Mutating a minibinder against a Symbiobacterium thermophilum protein

The target is the dinitrogenase iron-molybdenum cofactor biosynthesis domain-containing protein from Symbiobacterium thermophilum.

Target sequence: MFALKGVQPVRIAVTALQPGPDSSVARALDRAPYLVVYDTATGTWQALDNRPVRKVSGCPADAAAELLERHRVDVLLTGTYGPAAYRALQDRFIRVRDGAAGTVRHAVSRFLQPAKATRHHHFQ

Starting binder sequence: MSEEEQFRRANQEALRRLARRKRRKGPAEARRLMERYNRTNTDGLSPEQRREVARDFLRVLRA

A model of the two together, with the target as the first chain:
């Protein structure tokens, strides 16, 4: 039996308007009130309160990326992202995908669909 | 640009980020960042490229 590539444990966060998997996806990392994390190893959901990042004296995108890193997030799904969020995530080796929409659960489900051509590095 | 050139540029950028983390937060934090890179950023690398990354990262951590 061959192990499937890309089935390694991964922690996926989604920017969210509410603290649960049935929440709508929020547009951007630094303005989203919540980050909802799905852990593929345990099949569990966890909500993180992202509201404090907007109160930092520094860069909110950097604070949000640090929160994701502390929670061992590997991939962020979000509606969109700007240069500051991209840089903050890149600095922490957190991958980011734009175009997330609908519910958090739906966005994660779409990301995890097996054997999709859209998962090729070159053709995403 | 060739895939080899793309790899080398990405590796250099990753090394710069690792070195910065080491300067700002120390070697333990830099090691944690390296472990994240290995989990999320090396799946498409050849065995030779993986060895090069590991060697370069350890060099930065030990410097």
């Amino acid at each position: 039996m061959f192990a499937l590539k890309g089935v390694q444990p991964v922690r996926i966060a989604v920017t969210a308007l509410q603290p649960g998997p049935d929440s709508s996806v929020a547009r951007a990392l630094d303005r989203a009130p919540y980050l909802v994390v799905y852990d593929t190893a345990t099949g569990t959901w966890q909500a993180l309160d992202n509201r404090p990042v907007r109160k930092v004296s520094g860069c909110p995108a950097d604070a949000a990326a640090e929160l994701l890193e502390r929670h061992r997030v590997d991939v962020l799904l979000t509606g969109t992202y700007g240069p500051a969020a991209y840089r903050a995530l890149q600095d922490r080796f957190i991958r980011v995908r734009d175009g997330a929409a609908g519910t958090v659960r739906h966005a994660v489900s779409r990301f995890l669909q097996p054997a999709k051509a859209t998962r090729h590095h070159h053709f995403q | 640009m060739s895939e080899e050139e793309q790899f080398r540029r990405a590796n250099q950028e990753a090394l710069r980020r690792l070195a910065r983390r080491k300067r700002r937060k120390g070697p333990a934090e830099a090691r944690r960042l390296m472990e994240r890179y290995n989990r999320t950023n090396t799946d498409g690398l050849s065995p030779e490229q993986r060895r090069e990354v590991a060697r370069d990262f350890l060099r930065v951590l030990r410097a």

The structures and binding effects below are a prediction model's best guesses, and none of them has been measured.

Step 1. The mutation R39Q, in the binder's second helix, makes the design far less likely to bind, by the model. In the starting design, Arg39 forms a salt bridge with Asp74 in a target loop. Glutamine can still donate hydrogen bonds, but it is shorter and has no charge to pair with a carboxylate. The model finds no reliable placement for the mutant, which suggests that this ion pair helps anchor the binder. The starting design remains the parent.

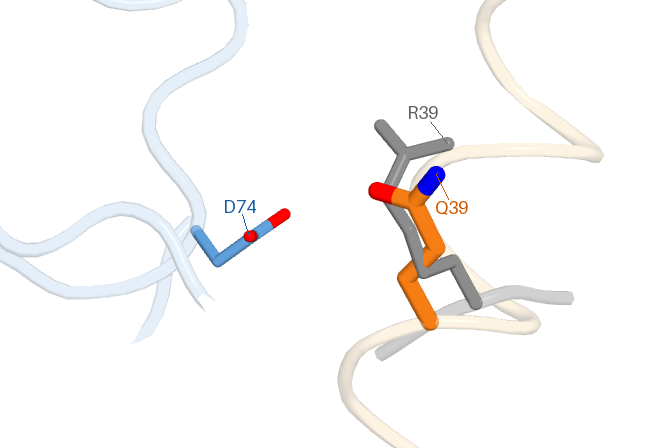
R39Q beside the target's Asp74, with the old side chain in gray, the new one in orange and target residues in blue. In every panel, a dashed line is a polar contact in that particular model; a bond that most other predictions lack is treated as absent in the text.

Step 2. With N41Q, also in the second helix, computed binding goes up. Asn41 only grazes the target's Phe93 and Arg95, whereas Gln41 rests against Phe93. The amide group is the same, and the extra methylene probably supplies the reach needed to meet the aromatic ring. Glutamine also tends to suit helices better than asparagine does. This mutant becomes the parent.

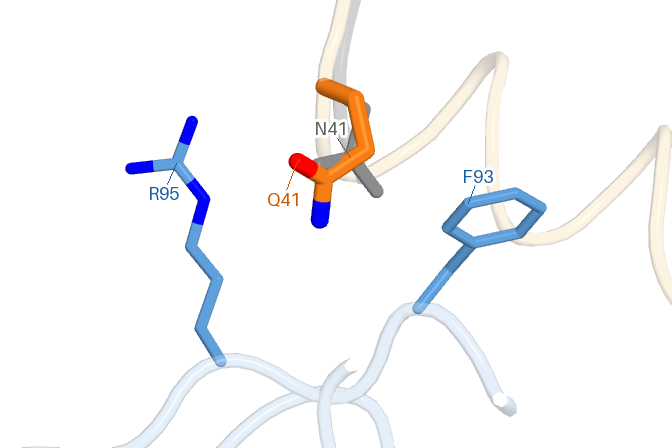
N41Q with the target's Phe93 and Arg95.

Step 3. K25R, in the first helix, is predicted to improve binding. Lys25 already has a salt bridge to Glu66 on a target helix, and Arg25 keeps it, although it also comes near the target's positively charged Arg92. Elsewhere, the binder's Arg39 picks up a hydrogen bond to the backbone of the target's Pro9. Arginine's broad guanidinium group may engage the glutamate well enough to outweigh the nearby like charge. The mutation is carried forward.

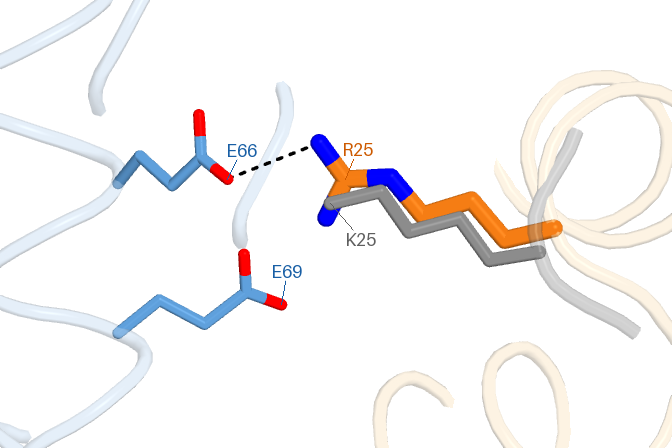
K25R with the target's Glu66 and Glu69.

Step 4. The second-helix mutation R32N underperforms the parent in silico. Neither arginine nor asparagine has a lasting contact with the target here, so direct interactions do not explain the result. The binder's Arg39 does lose its hydrogen bond to the target's Pro9 backbone. Asparagine is a poor helix former and might unsettle this stretch, but that is a guess. Arg32 stays.

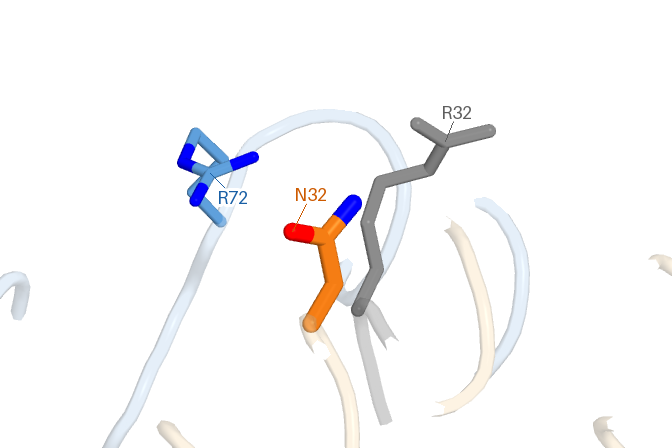
R32N with the target's Arg72.

Step 5. L33F and Y37E go into the second helix together, and computed binding drops sharply. In the parent, Leu33 lies against the target's Arg92 and Phe93, and Tyr37 also touches Phe93. The double mutant has no convincing bound arrangement. Phenylalanine may be too bulky for the leucine's space, while glutamate puts a charge where an aromatic ring met a hydrophobic partner. Either could be responsible, and both are discarded.

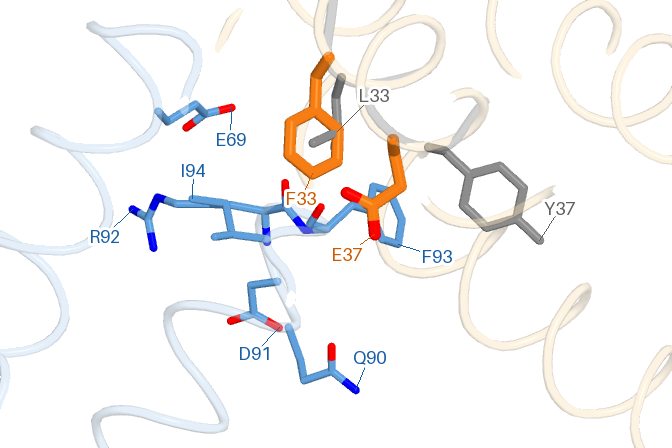
L33F and Y37E laid onto the parent's pose, with the target's Glu69, Gln90, Asp91, Arg92, Phe93 and Ile94.

Step 6. The pair D43E, in a binder loop, and F57M, in the third helix, is predicted to be helpful. Neither position holds a steady contact with the target before or after, so the interface offers no explanation. One mutation lengthens an acidic side chain and the other trades a rigid ring for a flexible hydrophobic chain. They might help the binder settle its own fold, though their effects cannot be separated. Both join the parent.

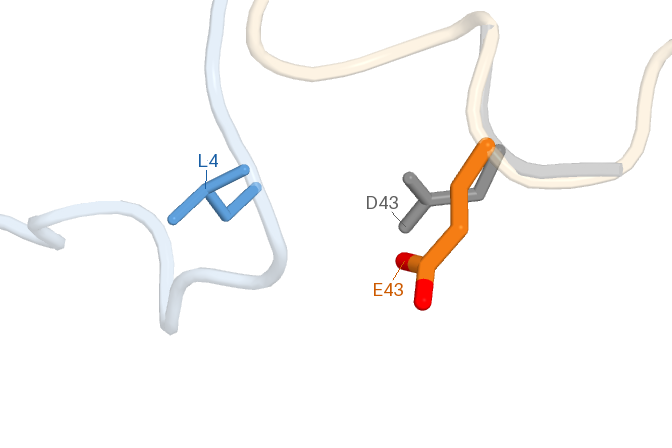
D43E with the target's Leu4.

Step 7. R17E and R20E, a turn apart on the first helix, are predicted to impair binding severely. Both arginines form salt bridges with the target's Asp91, and Arg17 also lies along its Gln90, Asp91 and Phe93. Glu17 still touches Asp91 and Phe93 but now sets one carboxylate beside another, while Glu20 has no stable contact. The binder's Arg36 gains some packing on the target's Ile94, to little avail. Swapping attraction for repulsion at Asp91 is the likely cause, with each mutation's share unknown. The parent is kept.

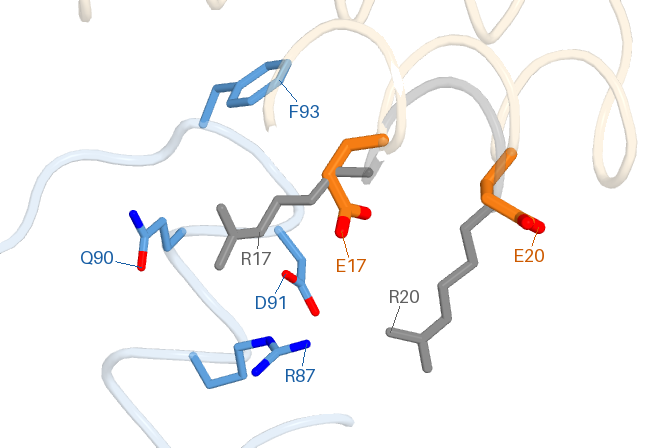
R17E and R20E with the target's Arg87, Gln90, Asp91 and Phe93.

Step 8. R21K, in the first helix, underperforms by a wide margin in silico. Like Arg21, Lys21 forms a salt bridge with the target's Glu69 and sits close to its Arg92. The only new feature is that the binder's Arg32 approaches another positive charge, the target's Arg72. These contacts hardly account for so large a loss. Arginine's length and hydrogen-bonding geometry may matter here in addition to its charge, and it is retained.

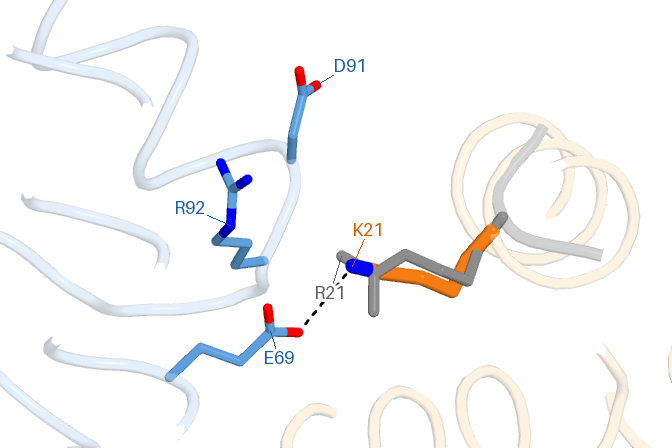
R21K with the target's Glu69, Asp91 and Arg92.

Step 9. With A14M in the first helix and Y37M in the second, the design is much less likely to bind, according to the model. Ala14 and Tyr37 both touch the target's Phe93, from different helices, and the mutant can no longer be docked with confidence. Methionine is hydrophobic, but it could crowd the space that alanine occupies, and it lacks tyrosine's flat ring. As in step 5, Tyr37 is lost alongside another residue, so its own importance is likely but unproven. Neither mutation is kept.

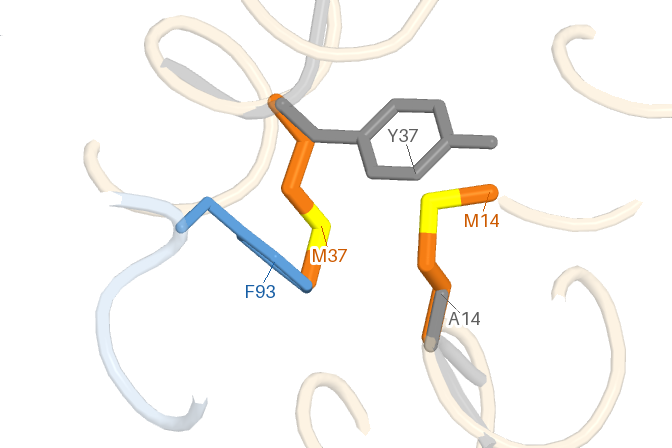
A14M and Y37M laid onto the parent's pose, with the target's Phe93.

Step 10. N11L combined with R25K, both in the first helix, is predicted to be harmful. Position 11 has no consistent target contact as asparagine or leucine. At position 25, the arginine's salt bridge with the target's Glu66 gives way to a glancing touch from lysine. That agrees with the preference for arginine in step 3, although Leu11 may also contribute. The parent stands.

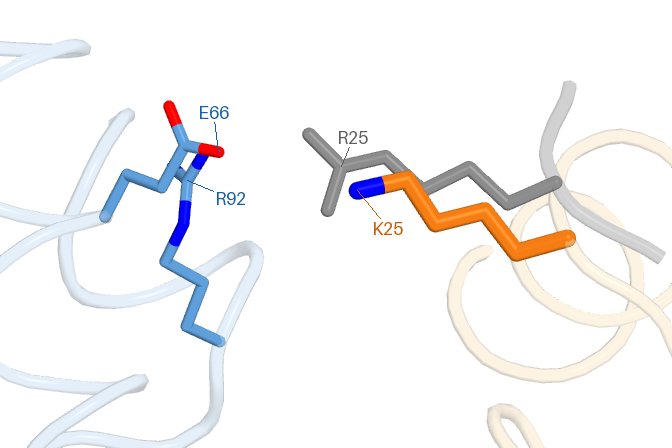
R25K with the target's Glu66 and Arg92.

Step 11. Computed binding falls steeply with T40I in the second helix plus M57L in the third. By now Thr40 nestles against the target's Asp74 and Arg95, its hydroxyl hydrogen-bonds to the Phe93 backbone, and its own backbone bonds to Arg95, which lies on a strand. The binder's Met57 has no regular target contact, and the mutant yields no trustworthy complex. Isoleucine is branched like threonine but larger and without the hydroxyl, which makes it the more obvious suspect, though Leu57 is not cleared. Both are dropped.

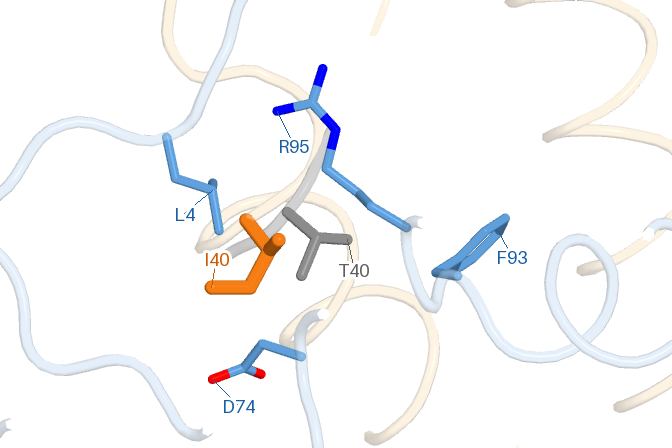
T40I with the target's Leu4, Asp74, Phe93 and Arg95.

Step 12. R17K in the first helix and R36K in the second leave the design far less likely to bind, by the model. Lys17 keeps the packing on the target's Gln90, Asp91 and Phe93 and adds a hydrogen bond to the Gln90 backbone, but the Asp91 salt bridge is gone. In the current parent, Arg36 leans on the target's Glu69 and Phe93, pairs with the Glu69 charge and hydrogen-bonds to the Arg92 backbone. Lys36 holds on to Phe93 but bonds to the target's Val73 backbone instead. The binder's Gln41 also gains a bond to the Phe93 backbone. These new hydrogen bonds apparently cannot replace the lost salt bridges, and both arginines stay.

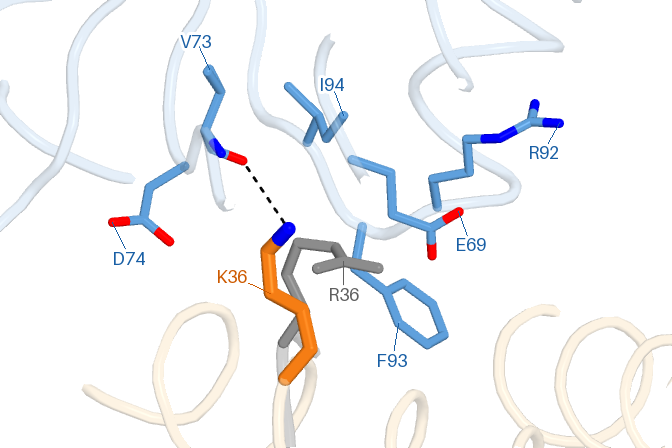
R36K with the target's Glu69, Val73, Asp74, Arg92, Phe93 and Ile94.

Step 13. R21H, back in the first helix, is predicted to be very harmful. Histidine is shorter and mostly neutral, and it only brushes the target's Glu69, where Arg21 has a salt bridge. The surroundings rearrange: the binder's Arg25 pairs with Glu69, Arg32 nears the target's Arg72, Arg36 meets the target's Ile94, and Gln41 comes off Phe93. Since lysine also fares badly, position 21 seems to need arginine specifically, perhaps to hold the helix in place. The parent is unchanged.

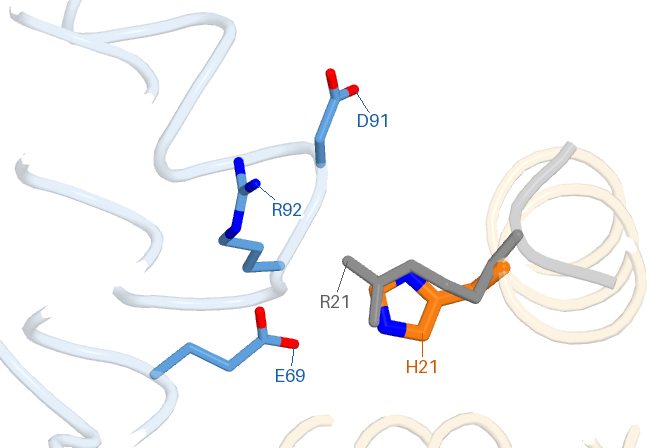
R21H with the target's Glu69, Asp91 and Arg92.

Step 14. R36Y, alone in the second helix, sends computed binding far down. Tyrosine could in principle pack on the target's Phe93, but it cannot form the salt bridge to Glu69, and its stiff ring is unlikely to reproduce arginine's bond to the Arg92 backbone. The model cannot settle on a binding mode. This single mutation shows that the prediction is sensitive to position 36 itself, and Arg36 remains.

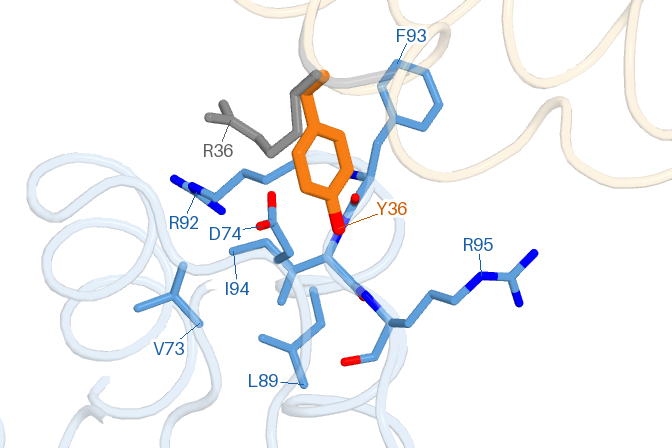
R36Y laid onto the parent's pose, with the target's Val73, Asp74, Leu89, Arg92, Phe93, Ile94 and Arg95.

Step 15. The second-helix pair L33M and R36A is predicted to impair binding heavily. Again no dependable complex emerges. Alanine removes nearly all of the side chain that reaches the target's Glu69, Arg92 and Phe93, while methionine reshapes leucine's contact with Arg92 and Phe93. Given step 14, losing Arg36 could be enough, so this says little about Met33. Neither is adopted.

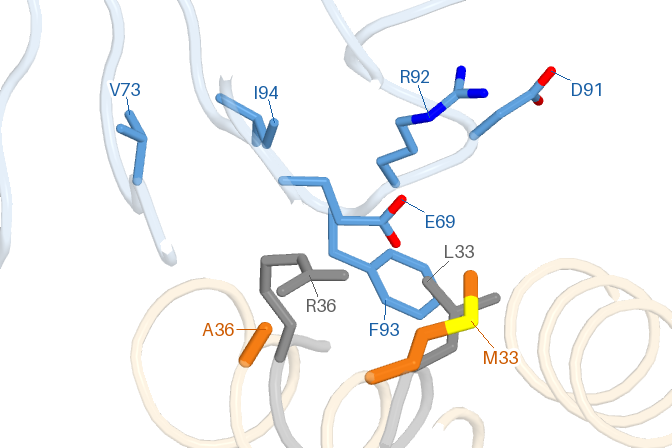
R36A and L33M with the target's Glu69, Val73, Asp91, Arg92, Phe93 and Ile94.

Step 16. T40L in the second helix, together with A63S at the binder's C-terminus, falls far short of the parent in silico. Leu40 still touches the target's Asp74 and Arg95, but threonine's hydrogen bonds to the Phe93 backbone and to Arg95 disappear. The binder's Arg20 also loses its salt bridge with the target's Asp91. Position 63 has no persistent target contact either way. Taken with step 11, this suggests that position 40 needs a small polar side chain, although both tests include a second mutation. The parent carries on.

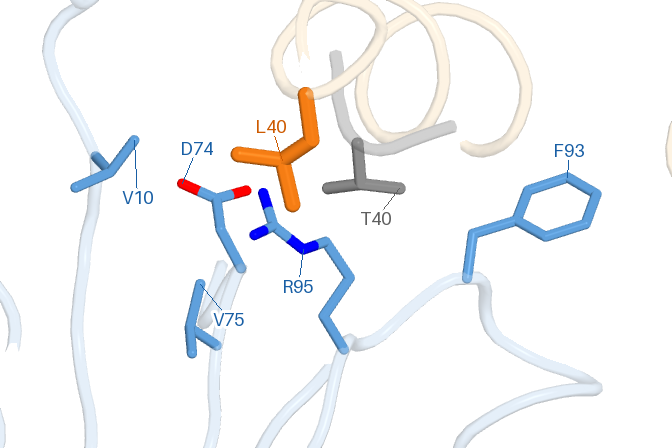
T40L with the target's Val10, Asp74, Val75, Phe93 and Arg95.

Step 17. A14N, in the first helix, is predicted to be harmless, with binding about level with the parent's. Asn14 touches the target's Phe93 just as Ala14 does. The site evidently has room for a somewhat larger, polar side chain, but the amide finds no new partner. With nothing gained, alanine stays.

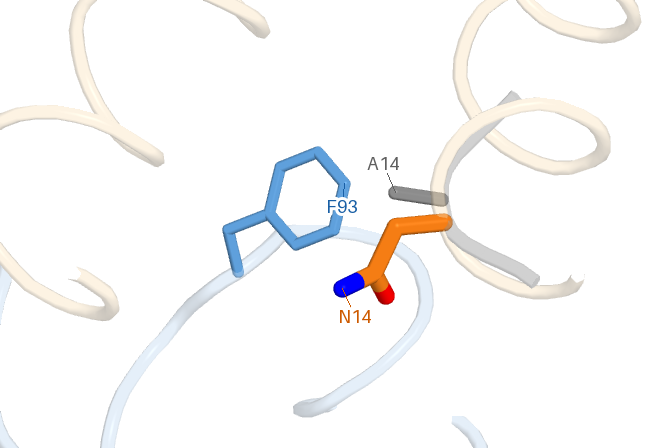
A14N with the target's Phe93.

Step 18. Q41N restores the original residue in the second helix, and computed binding goes down a long way. Gln41 rests on the target's Phe93, while Asn41 makes no sustained target contact. This mirrors step 2 in a later parent and supports the idea that one methylene of extra reach matters here. Gln41 is kept.

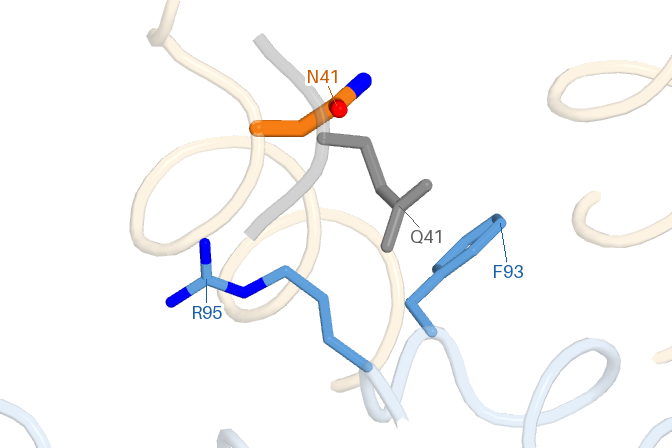
Q41N with the target's Phe93 and Arg95.

Step 19. E13R, in the first helix, leaves predicted binding essentially unchanged. Neither side chain engages the target, which probably explains why a full charge reversal passes unnoticed. Added positive charge seems to bring nothing without an acidic partner in reach. The mutation is not taken up.

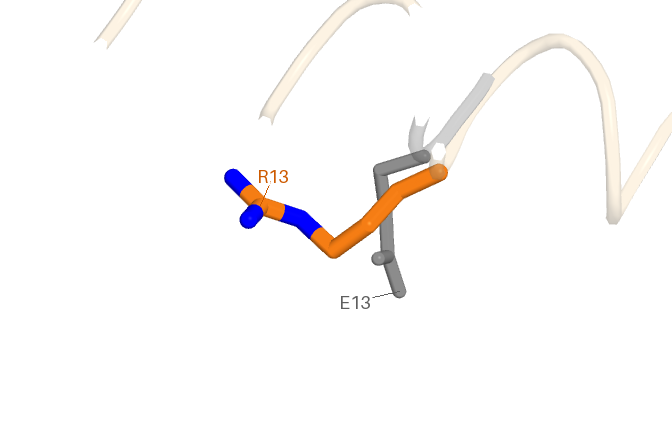
E13R, with no target residue close enough to be drawn.

The best design overall is the parent from step 6, carrying K25R, N41Q, D43E and F57M. By the model, it is far more likely to bind than the starting design, and its interface is predicted with confidence.

Final binder sequence: MSEEEQFRRANQEALRRLARRKRRRGPAEARRLMERYNRTQTEGLSPEQRREVARDMLRVLRA

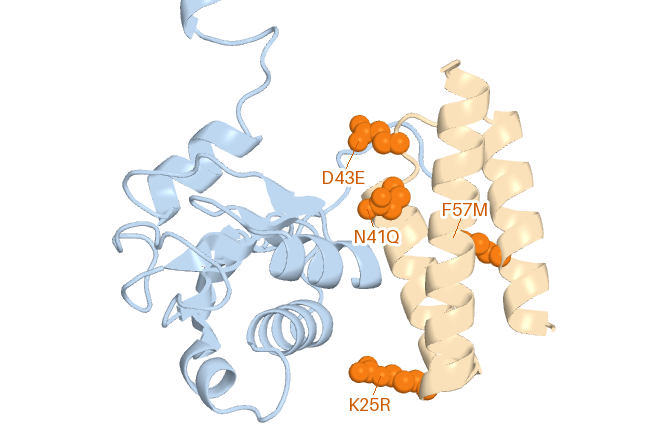
The final complex, with the target in pale blue, the binder in pale orange and the side chains that differ from the start as orange spheres.

For this target, the predictions favor a binder that surrounds Phe93 with close packing and meets the neighboring acidic residues with arginines. Around the target's Phe93, that means a small residue at binder position 14 (alanine or asparagine), leucine at 33, tyrosine at 37 and the reach of glutamine at 41. The binder's Arg17 and Arg20 pair with the target's Asp91, Arg21 and Arg36 with Glu69, Arg25 with Glu66, and Arg39 with Asp74. The binder's Thr40 adds hydrogen bonds to the target's Phe93 backbone and Arg95. The evidence is most direct at positions 21, 25, 36, 39 and 41, each of which is tested alone.

The predictions argue against acidic side chains facing the target's Asp91, large hydrophobic ones at binder position 40, and removing the charge from the interface arginines. Even lysine is a poor substitute wherever it is tried. Positions away from the interface also deserve care, since R32N and the D43E and F57M pair both shift computed binding without any steady target contact of their own.